# Mutating a minibinder against a jacalin-type lectin

The target was a jacalin-type lectin domain-containing protein from *Dreissena polymorpha*.

Target sequence: MISGAGTLYGNNPIHHGLVHFNTTGQNKSMIITGVKLSCGEHLMAIQMQYNNTWGEKYGLCAPDCVYPVTHVDTNEFDSTEWFNRADVSVIDGFPWALTLHTNKRHLPTCGVHSNEPNSARGASLVGIAGYSGCWLDRLQFIWS

Starting binder sequence: MKDPFALTDEQLEKVVNFLSDFFDAQEESGDTFEETMDKLPKAKQHQFWIYLMLLNRHIKKKLQ

Modelled complex:
């Protein structure tokens, strides 16, 4: 179980032109009330909702990164539900698959997991950080 | 298992065209590779390296 910044998922050597983000600095004292995942064959982008207001989308920062978004999964919840686990598959150095879990359920998987995904756990998710590129090139969960 | 970086013909054309445009710009300007890269917005710098990676993987798969 982790408190604070967890593992930074994604270690592909391409690092040029990535844009750093961290949602906790802008949303101090707010709670996560939703998530929006842009998905195709793999995770493309993520957007967090704080106090029922959608924040910035991270990923898909380049004009055209070839692979399509085929669907967007939107999940919203009230104060009785919070994220406490994330399962991430790092494939070719990118966090290509993500399954977020709340205290009540798991959300639909975005992407396709490898045989043994990495699991991150905390009491409650308070933010995300990482690096935005063609897709969500690096991803880190921040726990309370 | 499906290759998540496999390119369709249309996707390959996009990749080749982007890379060709970059090197054409370099030739026209007389700039070095580094100077040509530095003139791009950061998002396009990243796009260049991703496209090069995708092309390399595509060629490597075809030779197998």
């Amino acid at each position: 179980m982790i408190s604070g910044a967890g593992t930074l998922y994604g270690n592909n050597p391409i690092h040029h032109g990535l844009v750093h983000f961290n949602t906790t600095g802008q949303n101090k004292s707010m709670i996560i009330t939703g998530v929006k995942l842009s998905c195709g064959e793999h995770l493309m982008a993520i957007q967090m909702q704080y106090n029922n207001t959608w924040g910035e989308k991270y990923g898909l920062c380049a004009p055209d990164c070839v692979y399509p978004v085929t669907h967007v999964d939107t999940n919203e919840f009230d104060s009785t539900e919070w994220f406490n686990r994330a399962d991430v598959s790092v494939i070719d150095g990118f966090p290509w698959a993500l399954t977020l879990h709340t205290n009540k359920r798991h959300l639909p998987t975005c992407g396709v997991h490898s045989n043994e995904p990495n699991s991150a756990r905390g009491a409650s998710l308070v933010g995300i950080a990482g690096y935005s590129g063609c897709w969500l090139d690096r991803l880190q969960f921040i726990w309370s | 298992m499906k290759d998540p970086f496999a390119l369709t013909d249309e996707q390959l054309e996009k990749v080749v065209n982007f890379l060709s445009d970059f090197f054409d710009a370099q030739e026209e300007s007389g700039d070095t590779f580094e100077e040509t890269m530095d003139k791009l917005p950061k998002a396009k710098q990243h796009q260049f390296w991703i496209y090069l990676m995708l092309l390399n993987r595509h060629i490597k798969k075809k030779l197998q």

All structures and changes in binding described here were computed, and none was measured in the laboratory.

## Phenylalanine 5 to isoleucine, glutamine 11 to leucine, lysine 44 to arginine

After these binder mutations, the modelled interface was plausibly less stable than in the starting design, which remained the reference (the best design so far). Phe5, in the binder's opening loop, had rested against the target's Asp92, Phe94 and Trp96, while Gln11 and Lys44 met target Val66 and Pro63. The variant could not be placed reliably, but losing a ring suited to that aromatic patch may have contributed.

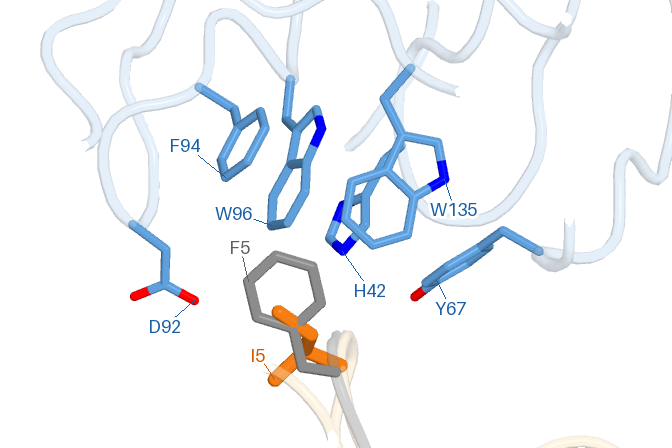
Phenylalanine 5 to isoleucine near target Tyr67, Phe94 and Trp96, with the old side chain gray, the new one orange and target residues blue. In every panel, a dashed line is a polar contact in that particular model; the discussion ignores those that don't recur across predictions.

## Alanine 6 to methionine, leucine 7 to methionine, histidine 46 to phenylalanine

Once these mutations were made, the predicted interaction was severely undermined. Ala6 had grazed target Tyr67, and Leu7 lay against it. His46, in the binder's third helix, had hydrogen-bonded to target Asp137 and the backbone of His16 and Cys134. No dependable pose emerged, but a phenylalanine ring cannot supply those bonds.

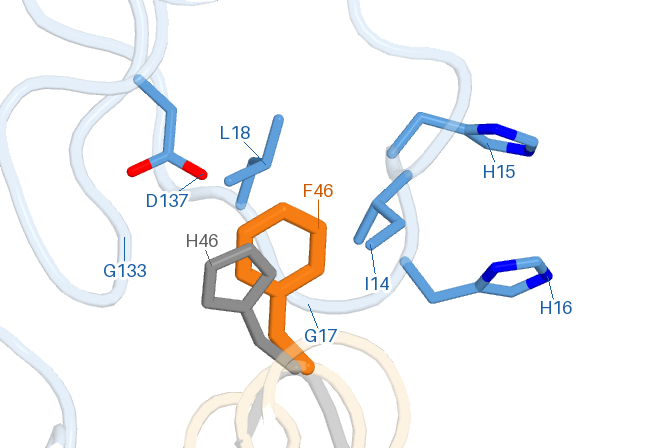
Histidine 46 to phenylalanine, overlaid on the reference pose near target His16 and Asp137.

## Phenylalanine 5 to valine, glutamine 47 to alanine, arginine 57 to threonine

When these mutations were introduced, predicted binding weakened sharply. They removed the ring at position 5, the amide that bonded to the backbone of target Asp64, and the charge paired with target Asp92. With the variant's position uncertain, these losses could not be weighed separately.

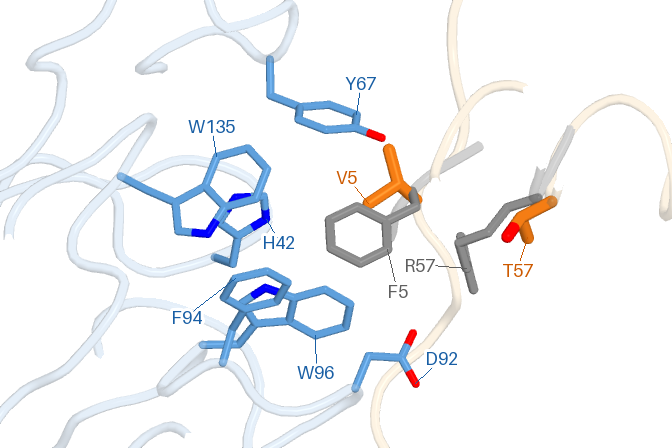
Phenylalanine 5 to valine and arginine 57 to threonine, overlaid on the reference pose near target Asp92, Phe94 and Trp96.

## Proline 4 to asparagine, lysine 14 to phenylalanine

Predicted binding after this step was weaker. Pro4 had leaned on target Trp96, and Lys14, in the first helix, formed a salt bridge with target Asp64. A polar residue beside a tryptophan and a nonpolar ring beside an acid both seemed poor matches, although no trustworthy pose confirmed this.

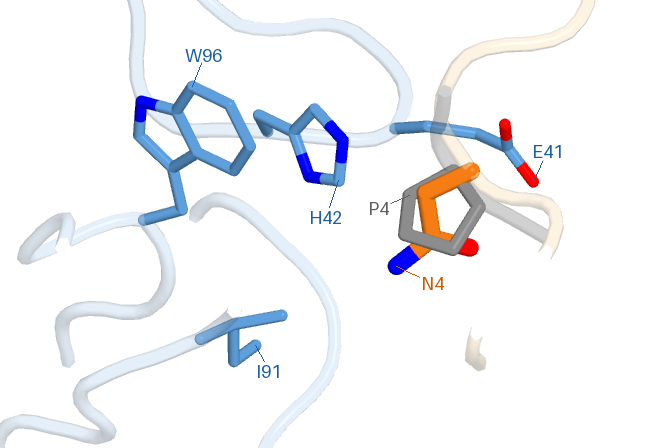
Proline 4 to asparagine near target Ile91 and Trp96.

## Lysine 2 to tyrosine, valine 15 to isoleucine

For this pair, computed binding was lower. Val15 had only brushed target Val66, whereas Lys2 formed a salt bridge with target Glu41. The new arrangement was unresolved, leaving the lost charge as a possible cause.

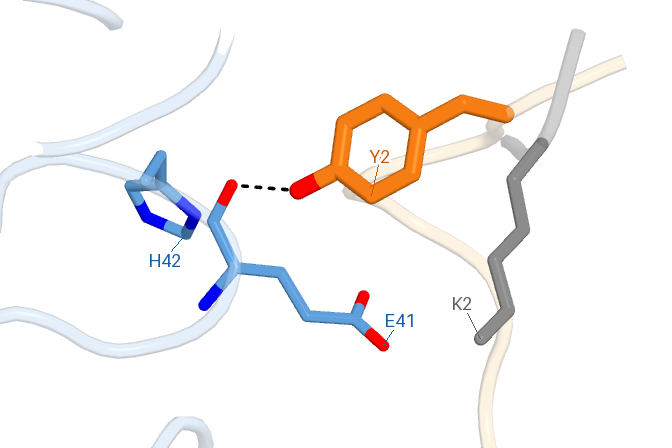
Lysine 2 to tyrosine near target Glu41 and His42.

## Histidine 46 to tryptophan, tryptophan 49 to leucine

The modelled interface after these mutations was plausibly far less stable, and no clear pose was found. Tryptophan was probably too bulky to reproduce the bonds of His46, while leucine offered less surface to target Ile14 and His16, which Trp49 had covered.

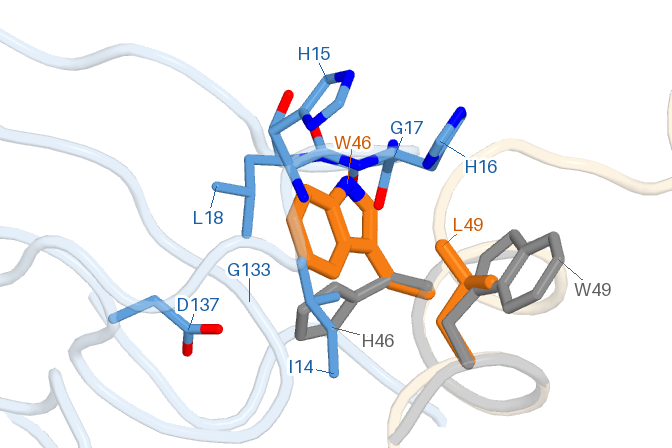
Histidine 46 to tryptophan and tryptophan 49 to leucine, overlaid on the reference pose near target Ile14, His16 and Asp137.

## Lysine 42 to proline, arginine 57 to lysine

Once both mutations were made, the predicted interaction was strengthened, and this variant became the reference. Lys57 kept the salt bridge with target Asp92. Pro42 only skimmed target Gly17, where lysine had made fuller contact, and binder Phe5 lost touch with target Phe94. The contacts did not explain the gain, though proline may have steadied the beginning of the third helix.

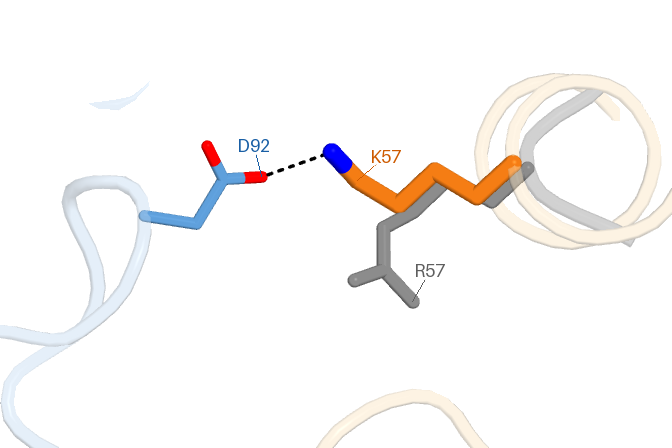
Arginine 57 to lysine beside target Asp92.

## Alanine 6 to serine, histidine 46 to serine

With these serines introduced, predicted binding weakened greatly, and the binder had no convincing placement. Ala6 had contributed little contact, so His46 was the likelier loss. Serine can hydrogen-bond but was probably too short to span the gap between the target's backbone and Asp137.

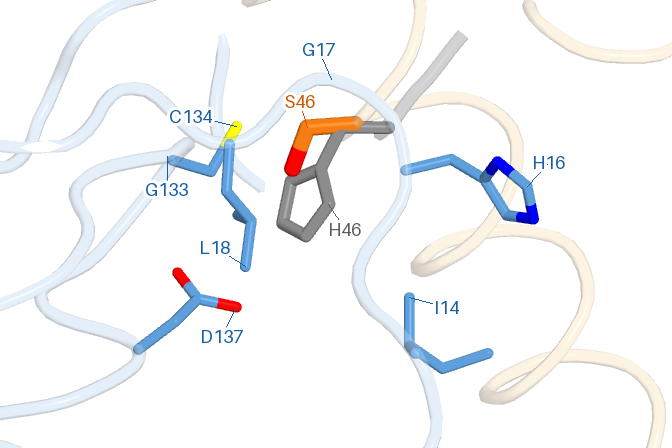
Histidine 46 to serine near target His16, Cys134 and Asp137.

## Proline 4 to tyrosine, isoleucine 50 to valine

Predicted binding after this step was stronger, and both mutations entered the reference. Tyr4 retained proline's contacts with target His42, Ile91 and Trp96, and also reached Val112 and hydrogen-bonded to the backbone of Val112, His113 and Ser114. Binder Ala6 gained a backbone bond to target Tyr67. Val50 stayed against target Cys134 and Trp135 but relinquished Ile14 and Phe94. Tyrosine, a ring tipped with a hydroxyl, was therefore the likelier source of the gain.

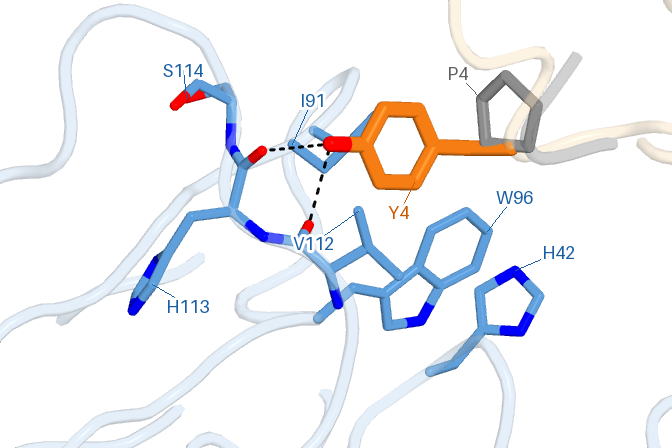
Proline 4 to tyrosine near target Trp96, Val112, His113 and Ser114.

## Leucine 7 to proline, glutamine 11 to leucine

For these mutations, computed binding was much lower, with no reliable pose. Leu7 had lain against target Tyr67, and Gln11 by now hydrogen-bonded to the backbone of target Val66. Leucine could not replace that bond, and proline may have distorted the binder's loop.

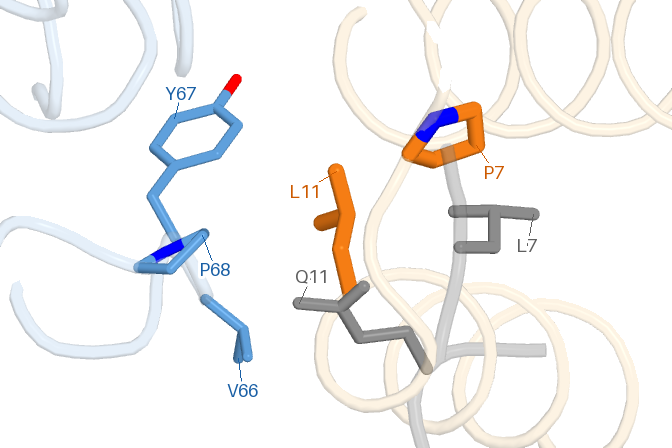
Leucine 7 to proline and glutamine 11 to leucine near target Val66, Tyr67 and Pro68.

## Tyrosine 4 to arginine, histidine 46 to serine, leucine 54 to tryptophan

The modelled interface after this step was plausibly much less stable. Both Tyr4 and His46 had anchored the binder through hydrogen bonds, and tryptophan may have crowded the spot where Leu54 met target Val66 and Tyr67. Without a credible pose, the causes remained entangled.

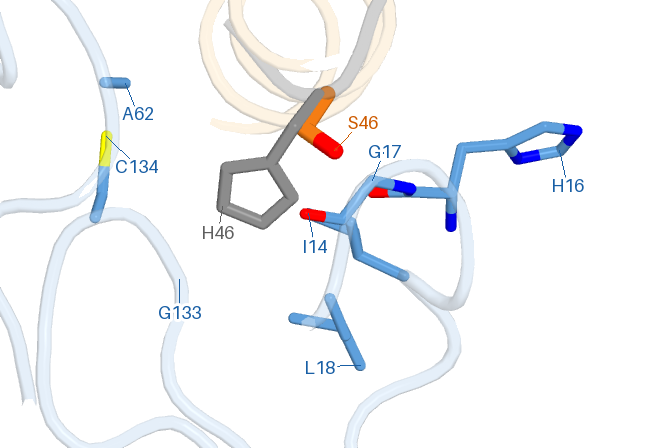
Histidine 46 to serine, overlaid on the reference pose near target His16, Leu18 and Cys134.

## Proline 42 to lysine, leucine 54 to valine

Once these mutations were made, the predicted interaction was undermined. The restored Lys42, like proline, hardly met target Gly17. The shorter Val54 kept target Tyr67 but lost Val66, as did binder Gln11, and the backbone bond from binder Ala6 disappeared. A new contact between binder Met53 and target Trp135 apparently did not compensate.

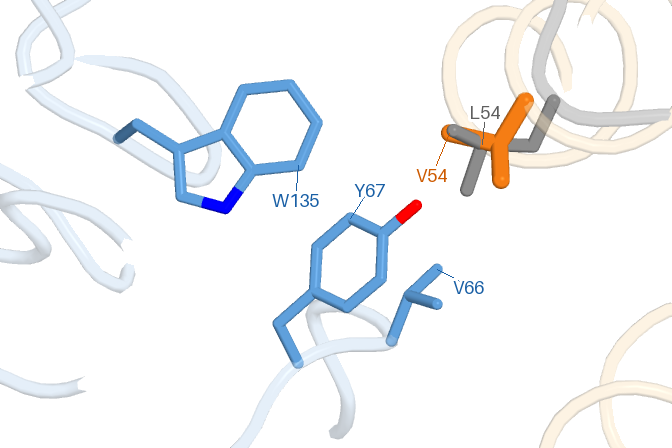
Leucine 54 to valine near target Val66, Tyr67 and Trp135.

## Tyrosine 4 to histidine, histidine 46 to arginine, glutamine 47 to arginine

When these mutations were introduced, predicted binding weakened drastically, and the pose was indeterminate. His4 probably lacked tyrosine's reach. The arginines, despite target Asp137 and Asp64 nearby, may have been too long to make the backbone bonds of His46 and Gln47.

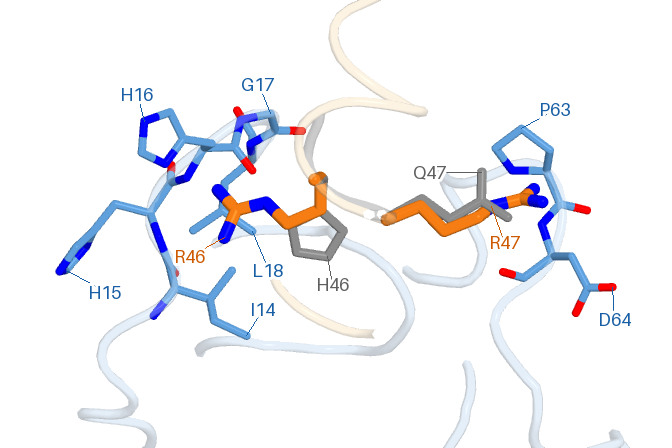
Histidine 46 and glutamine 47 to arginine, overlaid on the reference pose near target His16, Pro63 and Asp64.

## Alanine 43 to leucine, lysine 44 to glutamate, tyrosine 51 to histidine

Predicted binding after these mutations was stronger, and all three were carried forward. Ala43 had scarcely reached target residues 61–63, whereas Leu43 nestled against Val19, Cys61 and Ala62, plausibly filling a nonpolar hollow. Glu44 still met target Pro63, and binder Gln47 gained a bond to that residue's backbone. His51 kept target Val66 but lost tyrosine's bond to the Asp64 backbone, and binder Gln11 lost its bond to Val66.

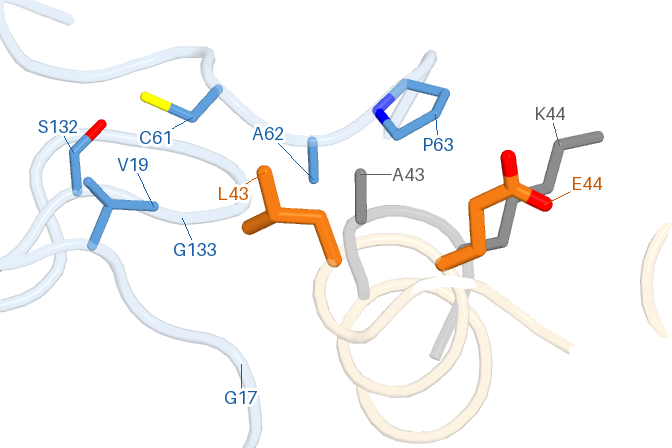
Alanine 43 to leucine and lysine 44 to glutamate near target Val19, Cys61, Ala62 and Pro63.

## Phenylalanine 5 to valine, leucine 43 to tryptophan

For this pair, computed binding was far lower, and the binder could not be positioned with confidence. Valine removed the ring that lay against target Asp92 and Trp96, and tryptophan may have overfilled the space beside target Val19.

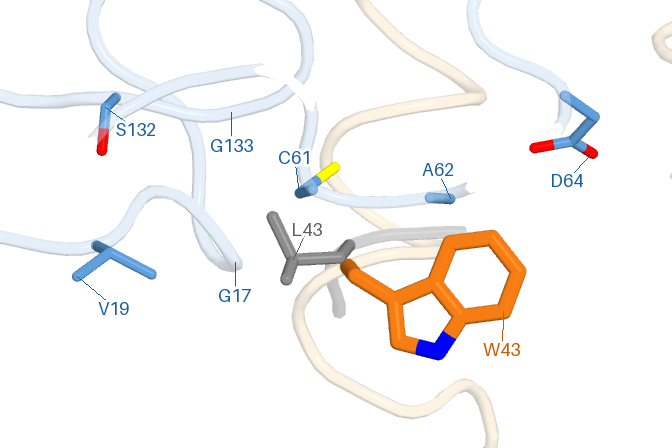
Leucine 43 to tryptophan near target Val19, Cys61 and Ala62.

## Histidine 51 to lysine, leucine 54 to valine

The modelled interface after these mutations was plausibly less stable. Lys51 formed a salt bridge with target Asp64, but binder Lys14 lost its own, suggesting an exchange of partners with no net gain. Val54 and binder Gln11 again lost target Val66, and binder Leu43 slipped from target Val19.

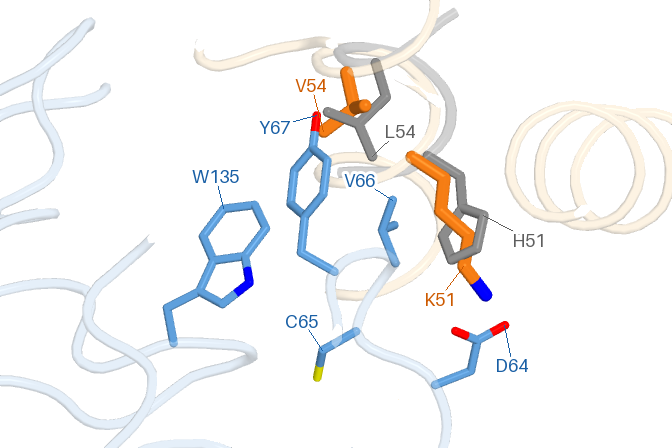
Histidine 51 to lysine and leucine 54 to valine near target Asp64, Val66 and Tyr67.

## Lysine 2 to arginine, glutamine 45 to alanine, methionine 53 to glutamate

Once these mutations were made, the predicted interaction was badly undermined. Arg2 preserved the charge facing target Glu41, and Gln45 had made no lasting contact. Although no firm pose was obtained, suspicion fell on Glu53, which put a charge where methionine had met the nonpolar target residues Ile14 and Phe94.

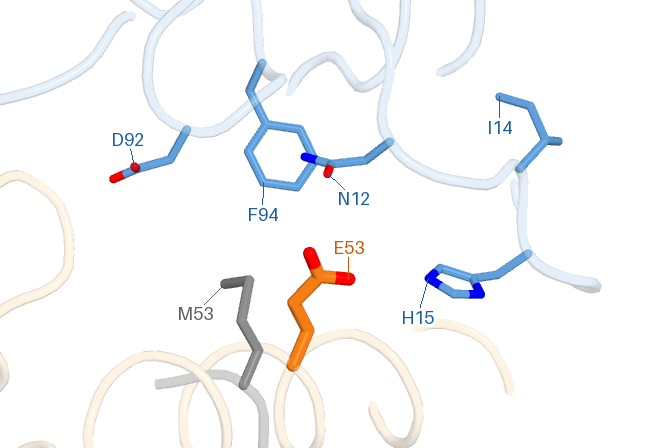
Methionine 53 to glutamate near target Ile14, Asp92 and Phe94.

## Glutamine 11 to methionine, valine 50 to alanine, leucine 54 to tyrosine

When these mutations were introduced, predicted binding weakened steeply, leaving the pose in doubt. Gln11 and Leu54 had both touched target Val66, where the replacements may have fitted poorly. Alanine probably left a gap where Val50 had met target Ile14, Cys134 and Trp135.

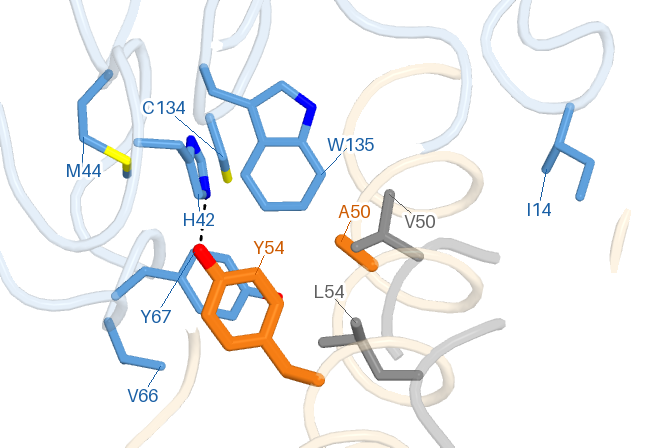
Valine 50 to alanine and leucine 54 to tyrosine near target Val66, Tyr67, Cys134 and Trp135.

## What the target wanted from a binder

The best design combined Tyr4, Pro42, Leu43, Glu44, Val50, His51 and Lys57. Its interface was confidently modelled, and its predicted binding far exceeded that of the starting design.

Final binder sequence: MKDYFALTDEQLEKVVNFLSDFFDAQEESGDTFEETMDKLPPLEQHQFWVHLMLLNKHIKKKLQ

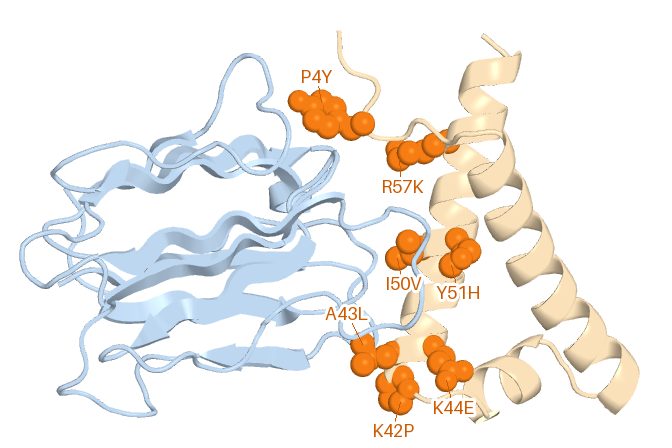
The final complex, with the target pale blue, the binder pale orange and the side chains that differ from the start as orange spheres.

Because mutations were always combined, individual preferences remained inferences. The predictions favored polar side chains able to reach the target's backbone: His46 at His16 and Cys134, with a further bond to Asp137; Gln47 at Pro63 and Asp64; and Tyr4 at residues 112–114. Every variant that replaced His46 fared far worse.

They also favored an aromatic Phe5 against target Trp96, and moderately sized nonpolar residues along the third helix: Leu43 by target Val19, Val50 by Trp135, Met53 by Ile14 and Phe94, and Leu54 by Val66 and Tyr67. Lysines at binder positions 2, 14 and 57 matched target Glu41, Asp64 and Asp92.

The predictions argued against removing those charges, replacing Gln11 with a nonpolar residue, or placing proline at 7, acid at 53, valine at 5 or 54, alanine at 50, or large rings at 43 or 54.